The site posed a problem of mixed chemistry. Much of it was a helix lined with small, nonpolar side chains, which offered a binder shallow grooves but little to grip. Beside the helix ran a loop with larger nonpolar and aromatic groups, several exposed backbone polar groups, and arginines and acidic residues close by. A binder had to fill the shallow surface without clashing, satisfy the polar backbone, and keep its own charges in suitable places.

The target was a DUF2000 family protein from Actinomyces, possibly a single domain of it. The binder was an 87-residue minibinder. Every structure here was a computed model, and every verdict on binding was inferred from such models; nothing was measured.

Target sequence: METVPQHVVVVVDEGLPRGVLADTVAAISIGLGAASPISGGTPLEDCDHHRVHAVSERGVPVLGAGQSVLGDVLRGALPTPDGGVVVPFPVFARRIPTFEEYRDSLAERHLKDEPLAGPGLIGPERWVRSLTGSLGLLH
Starting binder sequence: GKKESKEEVKELKERFIYELYKIVSNFAPDGDLDDDDRDAIVSTAMSAASLIMGPDDEEDLEKAYRFVASDLQEQIASFLGDEDDDQ

The two are predicted to dock like this:
């Protein structure tokens, strides 16, 4: 399938302590990598035959925002258009130890109303910029 | 592969991805991490997730998970600076 150029961004709560920001960015990055496993390019192999992906072909800008703006970004991204990926990080997920519990808990919630540590996005440039284009890089 | 096998691999991928998410989300450094350390964690996390999504059977998937989960935990321990329990 011919792909539209993908734009990747992570948006996090700029008010979080730096260690929590790092955890949040990493957690969102897990979801982004799972959703687009080839986004960084062709898989590579080391001499022990461990396969990895080259993620350096596309930078992942990390943007900062306040809670109101984080909510606006997520609400604007839902429903996700064809070719788009949304990885939310709702605050409640920090307390949930298993995927099954997360899935069940989320099914009873309105994600658009949840406090967020941040969302990550992958998608067409116009879509991603329409949601995040006014935001600044995280310090 | 047969229908049951594909469903088992999909379910296991979902569980392993969430486990990686918990590994990084439970990392709670007391101090600040610099931008380079943060970038290293991001790169490792994205690569680990990509490797989990590649295998087509449970045996290869379990091997990939053990490797990438261990590597991620080791990198996190390195950020803490004084962790010397590696037994």
């Amino acid at each position: 399938m011919e792909t539209v150029p993908q734009h990747v961004v992570v948006v996090v709560d700029e008010g979080l302590p730096r260690g929590v920001l790092a955890d949040t960015v990493a957690a969102i990055s897990i979801g982004l990598g799972a959703a687009s496993p080839i986004s960084g390019g062709t898989p590579l192999e080391d001499c022990d035959h461990h396969r990895v992906h080259a993620v350096s072909e596309r930078g992942v800008p990390v943007l900062g925002a306040g809670q109101s703006v984080l909510g606006d970004v997520l609400r604007g991204a839902l429903p996700t258009p064809d070719g788009g990926v949304v990885v939310p990080f709702p605050v409640f997920a920090r307390r949930i130890p298993t995927f099954e519990e997360y899935r069940d808990s989320l099914a009873e919630r309105h994600l658009k109303d949840e406090p967020l540590a941040g969302p990550g996005l992958i998608g067409p440039e116009r879509w991603v910029r329409s949601l995040t284009g006014s935001l600044g890089l995280l310090h | 592969g047969k229908k049951e096998s594909k469903e088992e691999v999909k379910e296991l991928k979902e569980r392993f991805i969430y486990e990686l998410y918990k590994i990084v989300s439970n990392f709670a450094p007391d101090g600040d991490l610099d931008d380079d350390d943060r970038d290293a964690i991001v790169s490792t996390a994205m690569s680990a997730a990509s490797l989990i999504m590649g295998p087509d059977d449970e045996e290869d998937l379990e091997k990939a998970y053990r490797f990438v989960a261990s590597d991620l935990q080791e990198q996190i321990a390195s950020f803490l600076g004084d962790e010397d329990d590696d037994q």

In the starting model, two binder helices covered the site. On helix 1, Y18 lay against target residues I96, P97, T98, F99 and Y102, while Y21, K22 and V24 continued along the target's helix and the adjoining loop. On helix 2, I41, A45, M46, A49 and M53 covered target residues from A26 to P37. This design was the first incumbent, and each mutant was compared with the incumbent of its time.

The first mutant carried A28L, in the loop after helix 1, and was computed to be strongly unfavorable. Binder A28 had only grazed target D23. With leucine there, the model no longer settled on a reliable placement. A likely reason is size: a bulkier nonpolar group was being fitted beside a charged aspartate. The incumbent was kept.

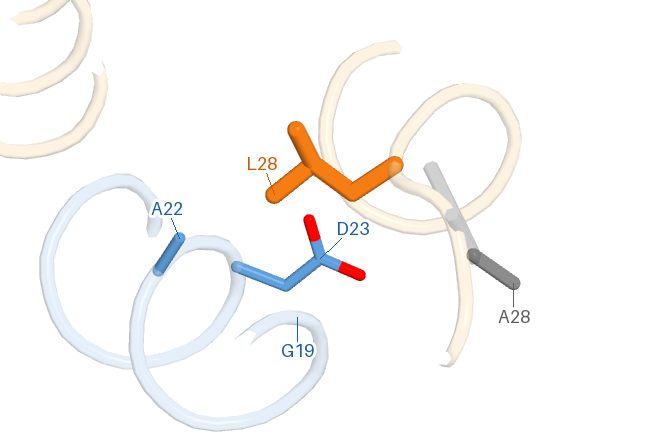
Close-up of A28L laid onto the earlier design's pose, with the old side chain gray, the new one orange, and target residues G19, A22 and D23 blue. In every panel, a dashed line is a polar contact in that particular model; the text follows the consensus of the predictions, so the two can differ.

The next mutant combined E11K and F27L on helix 1 with L51I on helix 2, and its predicted effect was strongly negative. E11 had no steady partner on the target, F27 lay against target D23, and L51 only brushed target R51. No dependable interface was modelled afterwards. Contacts this modest did not explain so large a loss, and the three replacements could not be separated. The incumbent stayed.

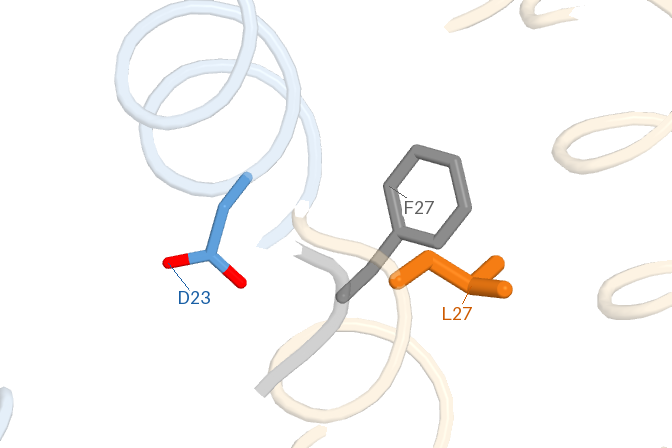
Close-up of F27L beside target residue D23.

P29L and L33M, both in the loop, were then joined with A45L on helix 2; the mutant was predicted to be very harmful. P29 had rested on target G19, L33 on A22, and A45 on S29 and I30. The binding pose became uncertain. Leucine may have been too large for the space A45 had filled, but the blame could not be assigned to one replacement. The incumbent was unchanged.

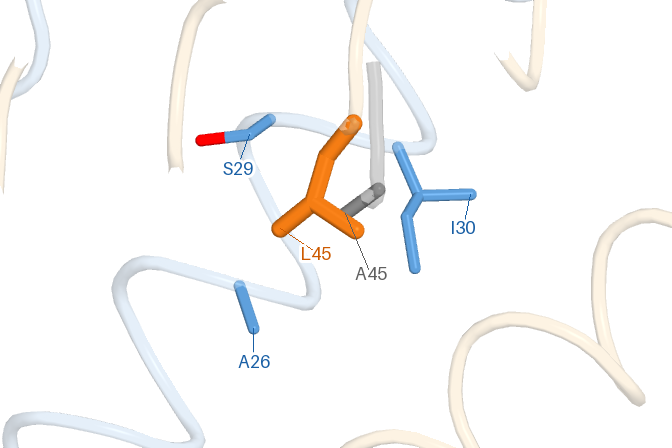
Close-up of A45L with target residues A26, S29 and I30.

In the V24H/F27R/V42A mutant, two replacements fell on helix 1 and one on helix 2, and together they were computed to be highly unfavorable. V24 had packed against target A26 and A27, F27 against D23, and V42 had lightly touched V25 and S29. The modelled interface lost its definition. Placing a more polar histidine against two alanines is a plausible cause, though the mutant did not isolate it. Nothing was carried forward.

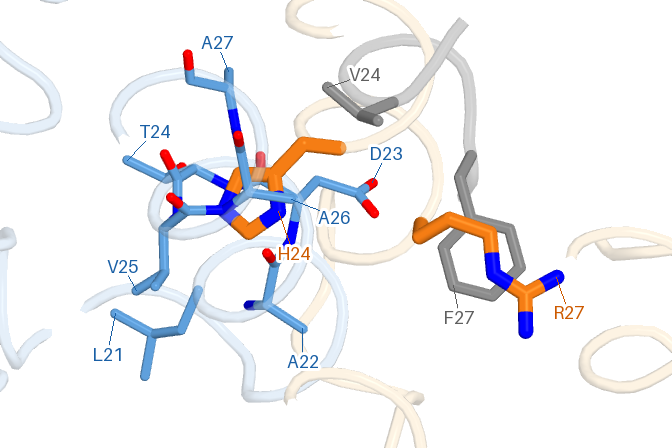
Close-up of V24H and F27R laid onto the earlier design's pose, with target residues L21, A22, D23, T24, V25, A26 and A27.

The Y18E/R38H/S43G mutant changed one residue on helix 1 and two on helix 2. Its predicted effect was negative, and large. Y18 had packed across target I96, P97, T98, F99 and Y102, and its side chain had hydrogen-bonded to the backbone of I96. R38 had only skimmed target H139, and S43 had no steady contact. Glutamate offered a charge where an aromatic ring had met a largely nonpolar surface, which probably contributed to the loss of a credible pose. The incumbent remained.

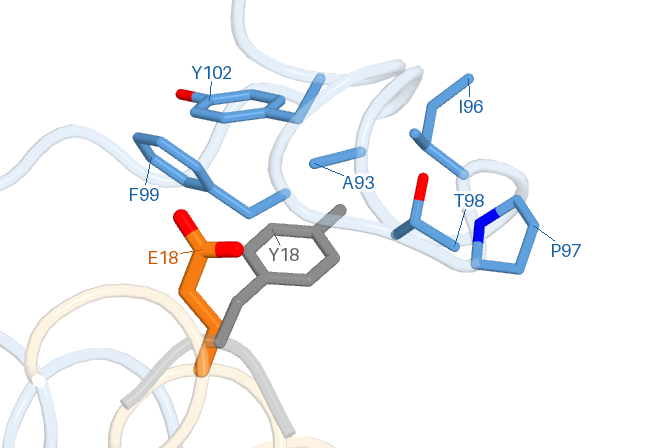
Close-up of Y18E laid onto the earlier design's pose, with target residues A93, I96, P97, T98, F99 and Y102.

S25G, on helix 1, was tested alone and was predicted to be very harmful. S25 had made light contact with target D23, A27, F89 and R94. Glycine removed the side chain, and the binder was no longer placed with confidence. Loss of those light touches seemed too small to account for the whole drop, so the contacts left the result partly unexplained. Serine was retained.

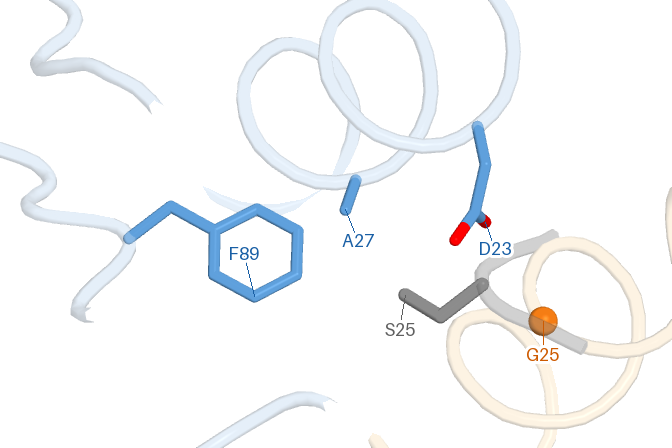
Close-up of S25G with target residues D23, A27 and F89.

The next mutant joined Y18F and Y21Q on helix 1 with I41L on helix 2, and was computed to be strongly favorable. F18 gave up the side-chain hydrogen bond to the I96 backbone but kept packing on target I96, P97, T98, F99 and Y102. Q21 lost contact with F89 and A93, yet its side chain gained a hydrogen bond to the backbone of A27 and packed on A27 and I30. L41 still rested on A26, and the unchanged I17 now reached I30. The amide of Q21 may have suited the polar backbone there, but the gain belonged to the set, not to any one member. This mutant became the incumbent.

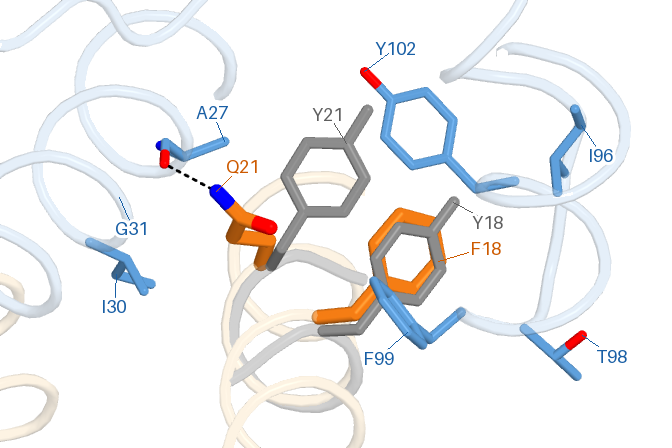
Close-up of Y18F and Y21Q with target residues A27, I30, G31, I96, T98, F99 and Y102.

S50R, on helix 2, was predicted to be harmless, leaving the design about level with the incumbent. S50 had packed on target P37 and hydrogen-bonded to its backbone; R50 merely grazed it, and M53 also let go of P37. Elsewhere, R15 packed on target E100. The long, charged side chain found no clear partner of its own, which may be why it brought no gain. The incumbent stood.

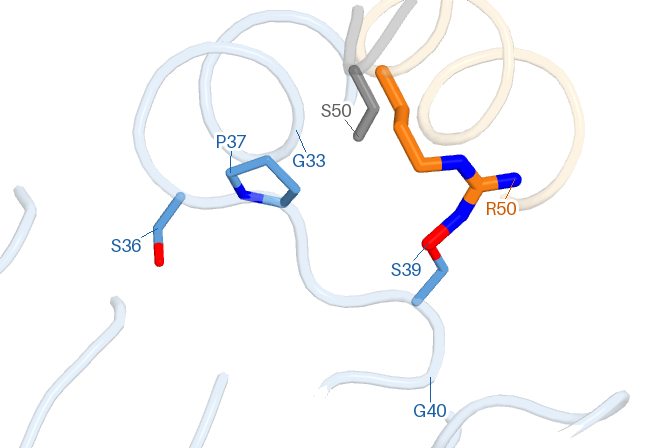
Close-up of S50R with target residues G33, S36, P37, S39 and G40.

V24I, on helix 1, was computed to be unfavorable. The new isoleucine touched the same target residues as valine had: A26, A27 and I30. The model also showed F18 losing P97, while R38 gained A22. The added bulk may have fitted poorly against the small alanines, though the local contacts did not show it directly. Valine was kept.

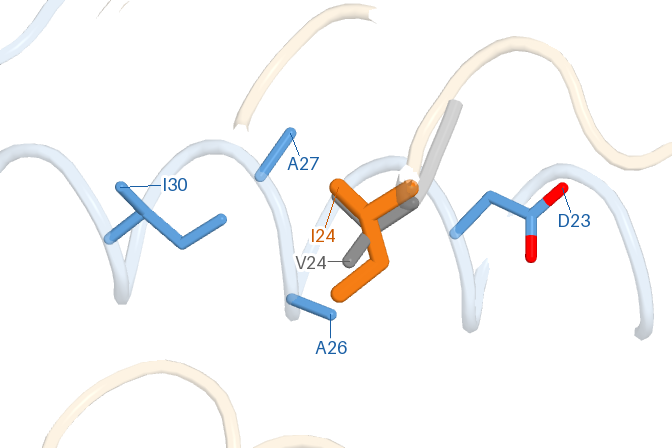
Close-up of V24I with target residues D23, A26, A27 and I30.

With F18L, again on helix 1, the predicted effect was strongly negative. F18 had spanned target I96, P97, T98, F99 and Y102, and leucine in its place left the model without a trustworthy pose. Leucine is nonpolar too, so greasiness alone was apparently not enough; the aromatic ring seemed to matter. The incumbent was unaltered.

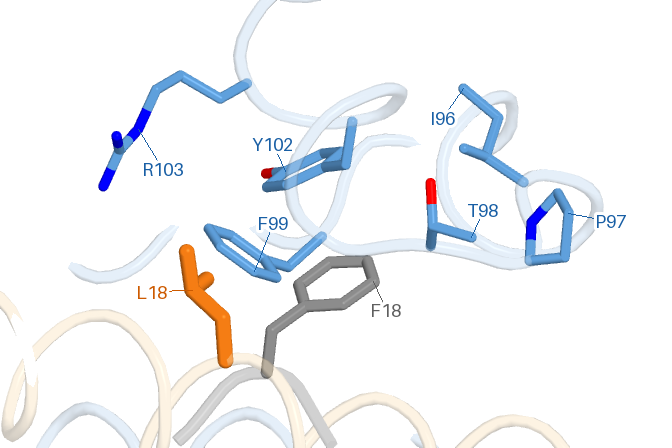
Close-up of F18L with target residues I96, P97, T98, F99, Y102 and R103.

F27R, near the end of helix 1, was predicted to be harmless, with no real change from the incumbent. F27 had packed on target D23. R27 did the same and added a salt bridge, while R38 gained contact with A22. The opposite charges were well matched, but the new pairing was not computed to improve binding. F27 stayed in the incumbent.

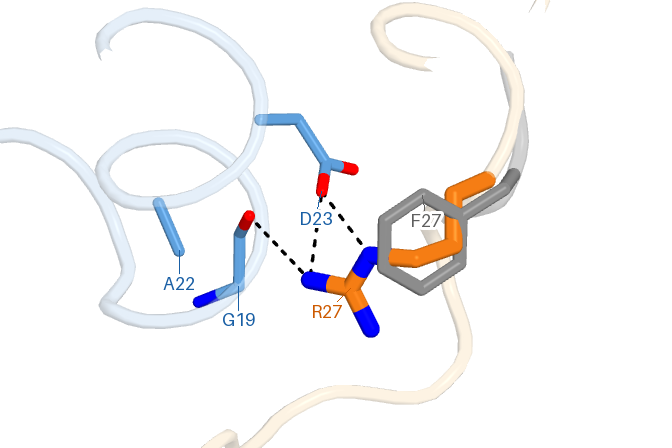
Close-up of F27R with target residues G19, A22 and D23.

The R15E/L41M/M53F mutant, with one replacement on helix 1 and two on helix 2, was computed to be highly unfavorable. R15 had formed a salt bridge with target E100, L41 had packed on A26, and M53 on A34 and P37. The interface was no longer modelled reliably. R15E set like charges near each other, a probable penalty, but the shares of the other two remained unknown. None of the three was adopted.

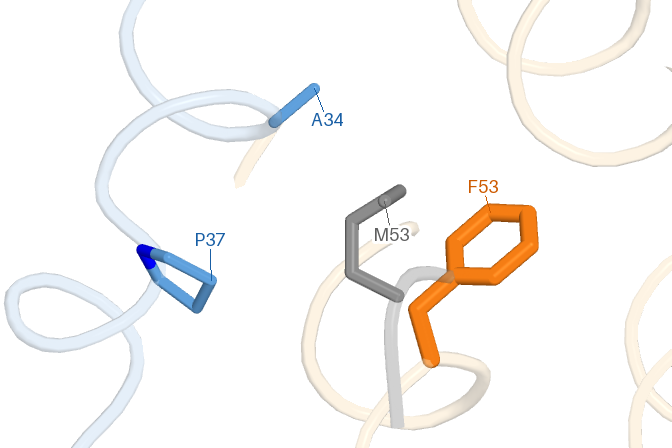
Close-up of M53F laid onto the earlier design's pose, with target residues A34 and P37.

R15A, tested by itself on helix 1, was predicted to be harmless and left the design level with the incumbent. The salt bridge from R15 to target E100 disappeared, and A15 only brushed F99. This charge pair, probably exposed to water, thus appeared to add little to predicted binding. Arginine remained in the incumbent.

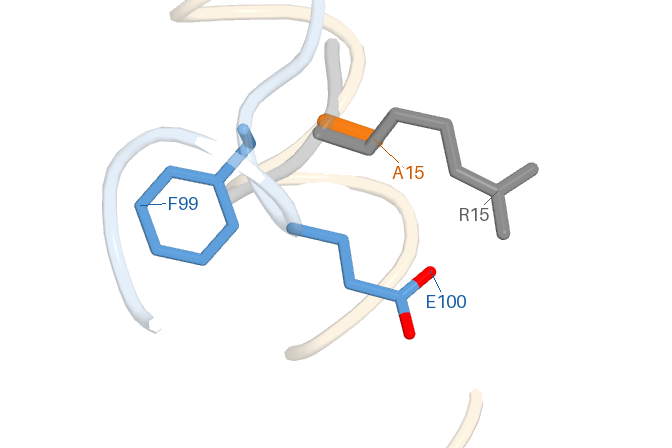
Close-up of R15A with target residues F99 and E100.

F18T, on helix 1, had a strongly negative predicted effect. The phenylalanine had covered target I96, P97, T98, F99 and Y102; with threonine, the model gave no firm binding pose. Threonine is smaller, more polar and lacks a ring, so it probably could not cover the same surface. F18 was retained.

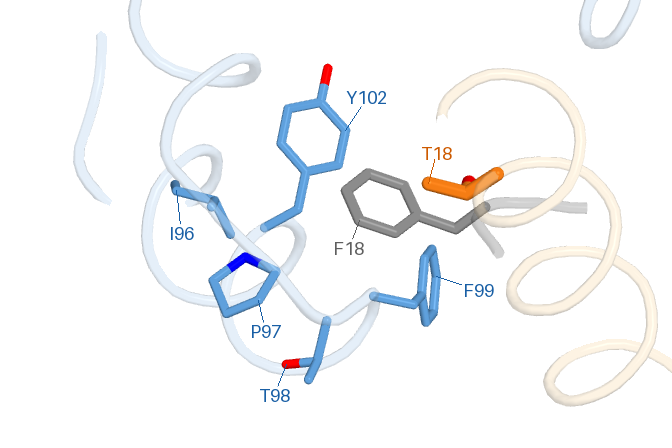
Close-up of F18T laid onto the earlier design's pose, with target residues I96, P97, T98, F99 and Y102.

G31S, in the loop between the first two helices, was predicted to be harmless and matched the incumbent. G31 had shared a backbone-to-backbone hydrogen bond with target G19, whereas S31 had no steady contact. The loss of that bond was evidently tolerated in the model, for reasons the contacts did not reveal. Glycine was kept.

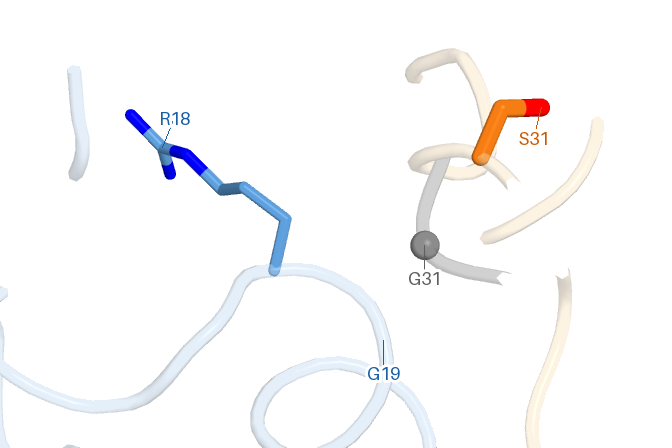
Close-up of G31S with target residues R18 and G19.

F27L, now tested alone on helix 1, was predicted to be helpful. F27 had packed on target D23, which L27 only grazed. Around it, R38 gained contacts with V62 and L138, L41 gained A22, and A45 lost I30. A smaller nonpolar group beside the aspartate may have let the neighbors settle better, although this is only an inference. The mutant became the new incumbent, carrying L27 along with F18, Q21 and L41.

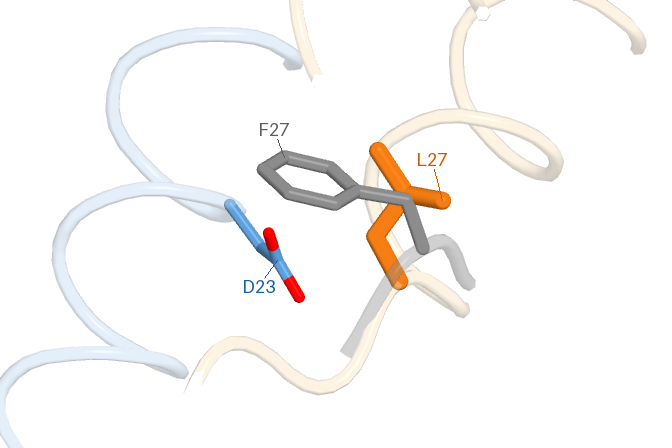
Close-up of F27L with target residue D23.

K22H, on helix 1, was computed to be favorable. The lysine side chain had hydrogen-bonded to the backbone of target A93, R94 and I96. Histidine kept the bonds to R94 and I96 and packed on I96 and P97. Nearby, S25 packed on F89 and its backbone bonded to R94, while the N26 side chain bonded to the R94 backbone; P29 lost G19. Histidine's ring could serve both the polar backbone and the nonpolar loop, a likely reason for the gain. This mutant became the incumbent.

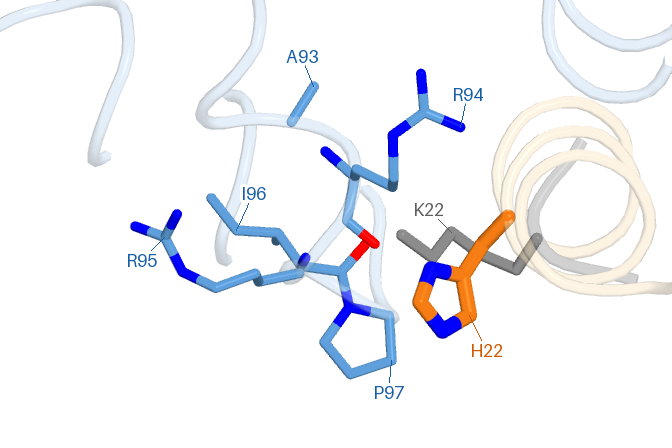
Close-up of K22H with target residues A93, R94, R95, I96 and P97.

S50R, on helix 2, was tried again in this changed background, and was computed to be strongly unfavorable. S50 had barely met target G33 and P37, and the arginine left the placement unreliable. The same replacement had been harmless in an earlier incumbent, and the contacts did not explain the difference. Serine was kept.

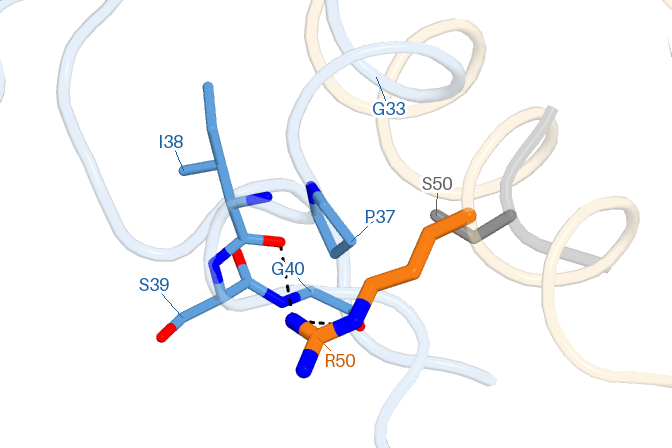
Close-up of S50R with target residues G33, P37, I38, S39 and G40.

The Q21R/S25G/L41K mutant altered two residues on helix 1 and one on helix 2, and was predicted to be very harmful. Q21 had bonded through its side chain to the A27 backbone and packed on A27 and I30; S25 had packed on F89 and made a backbone bond to R94; L41 had packed on A22 and A26. No dependable pose survived. A charged lysine facing two alanines was a probable problem, but the replacements could not be ranked. The incumbent was not displaced.

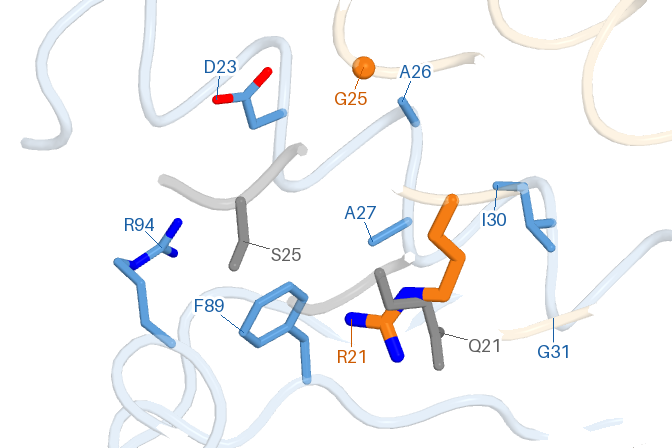
Close-up of Q21R and S25G with target residues D23, A26, A27, I30, G31, F89 and R94.

The best design overall was therefore the K22H mutant, which differed from the start by Y18F, Y21Q, K22H, F27L and I41L, and was predicted to bind far better than the start.

Final binder sequence: GKKESKEEVKELKERFIFELQHIVSNLAPDGDLDDDDRDALVSTAMSAASLIMGPDDEEDLEKAYRFVASDLQEQIASFLGDEDDDQ

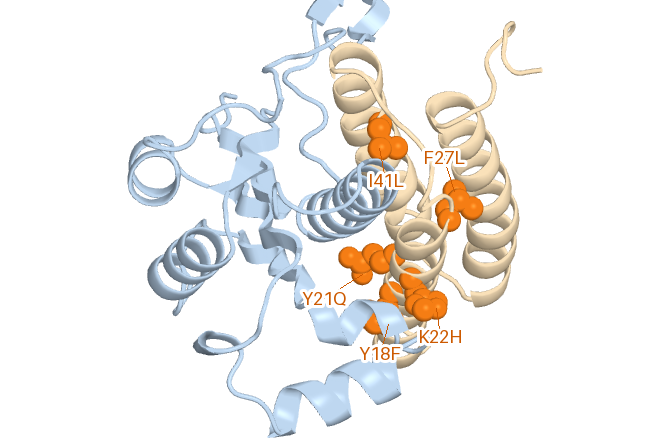
The whole final complex, with the target pale blue, the binder pale orange, and side chains that differ from the start shown as orange spheres.

For this target, the predictions favored a binder whose helix 1 carried most of the specific chemistry. Position 18 needed an aromatic side chain against target I96, P97, T98, F99 and Y102: leucine and threonine each failed alone, and glutamate failed within a combination. Phenylalanine was part of a strongly improved set, so the tyrosine hydroxyl did not appear essential. Position 22 favored histidine, which could bond to the loop backbone and also pack on I96 and P97.

At position 21, glutamine looked suitable for the A27 backbone, but it was never tested apart from its companions. Position 24 favored valine over the larger isoleucine against A26, A27 and I30. Serine was the safer choice at position 25, since glycine was harmful alone and appeared again in a failed combination. At position 27, leucine was favored alone over phenylalanine, while arginine merely held level despite its salt bridge to D23. Position 28 was best kept small.

Helix 2 called for nonpolar side chains sized to the small target residues. L41, A45, M46, A49 and M53 formed this face in the final model. Leucine at 41 and alanine at 45 were reasonable choices, but their evidence came only from combined replacements.

The predictions advised against losing the ring at position 18, adding bulk at 24 or 28, and expecting every salt bridge to pay: removing the one between R15 and E100 cost nothing noticeable. Charge against the alanine-rich helix also looked risky, though it was tested there only in combinations. Arginine at position 50 called for caution, because its predicted effect changed from harmless to harmful as the rest of the binder changed. A replacement is thus best judged again whenever its surroundings have moved.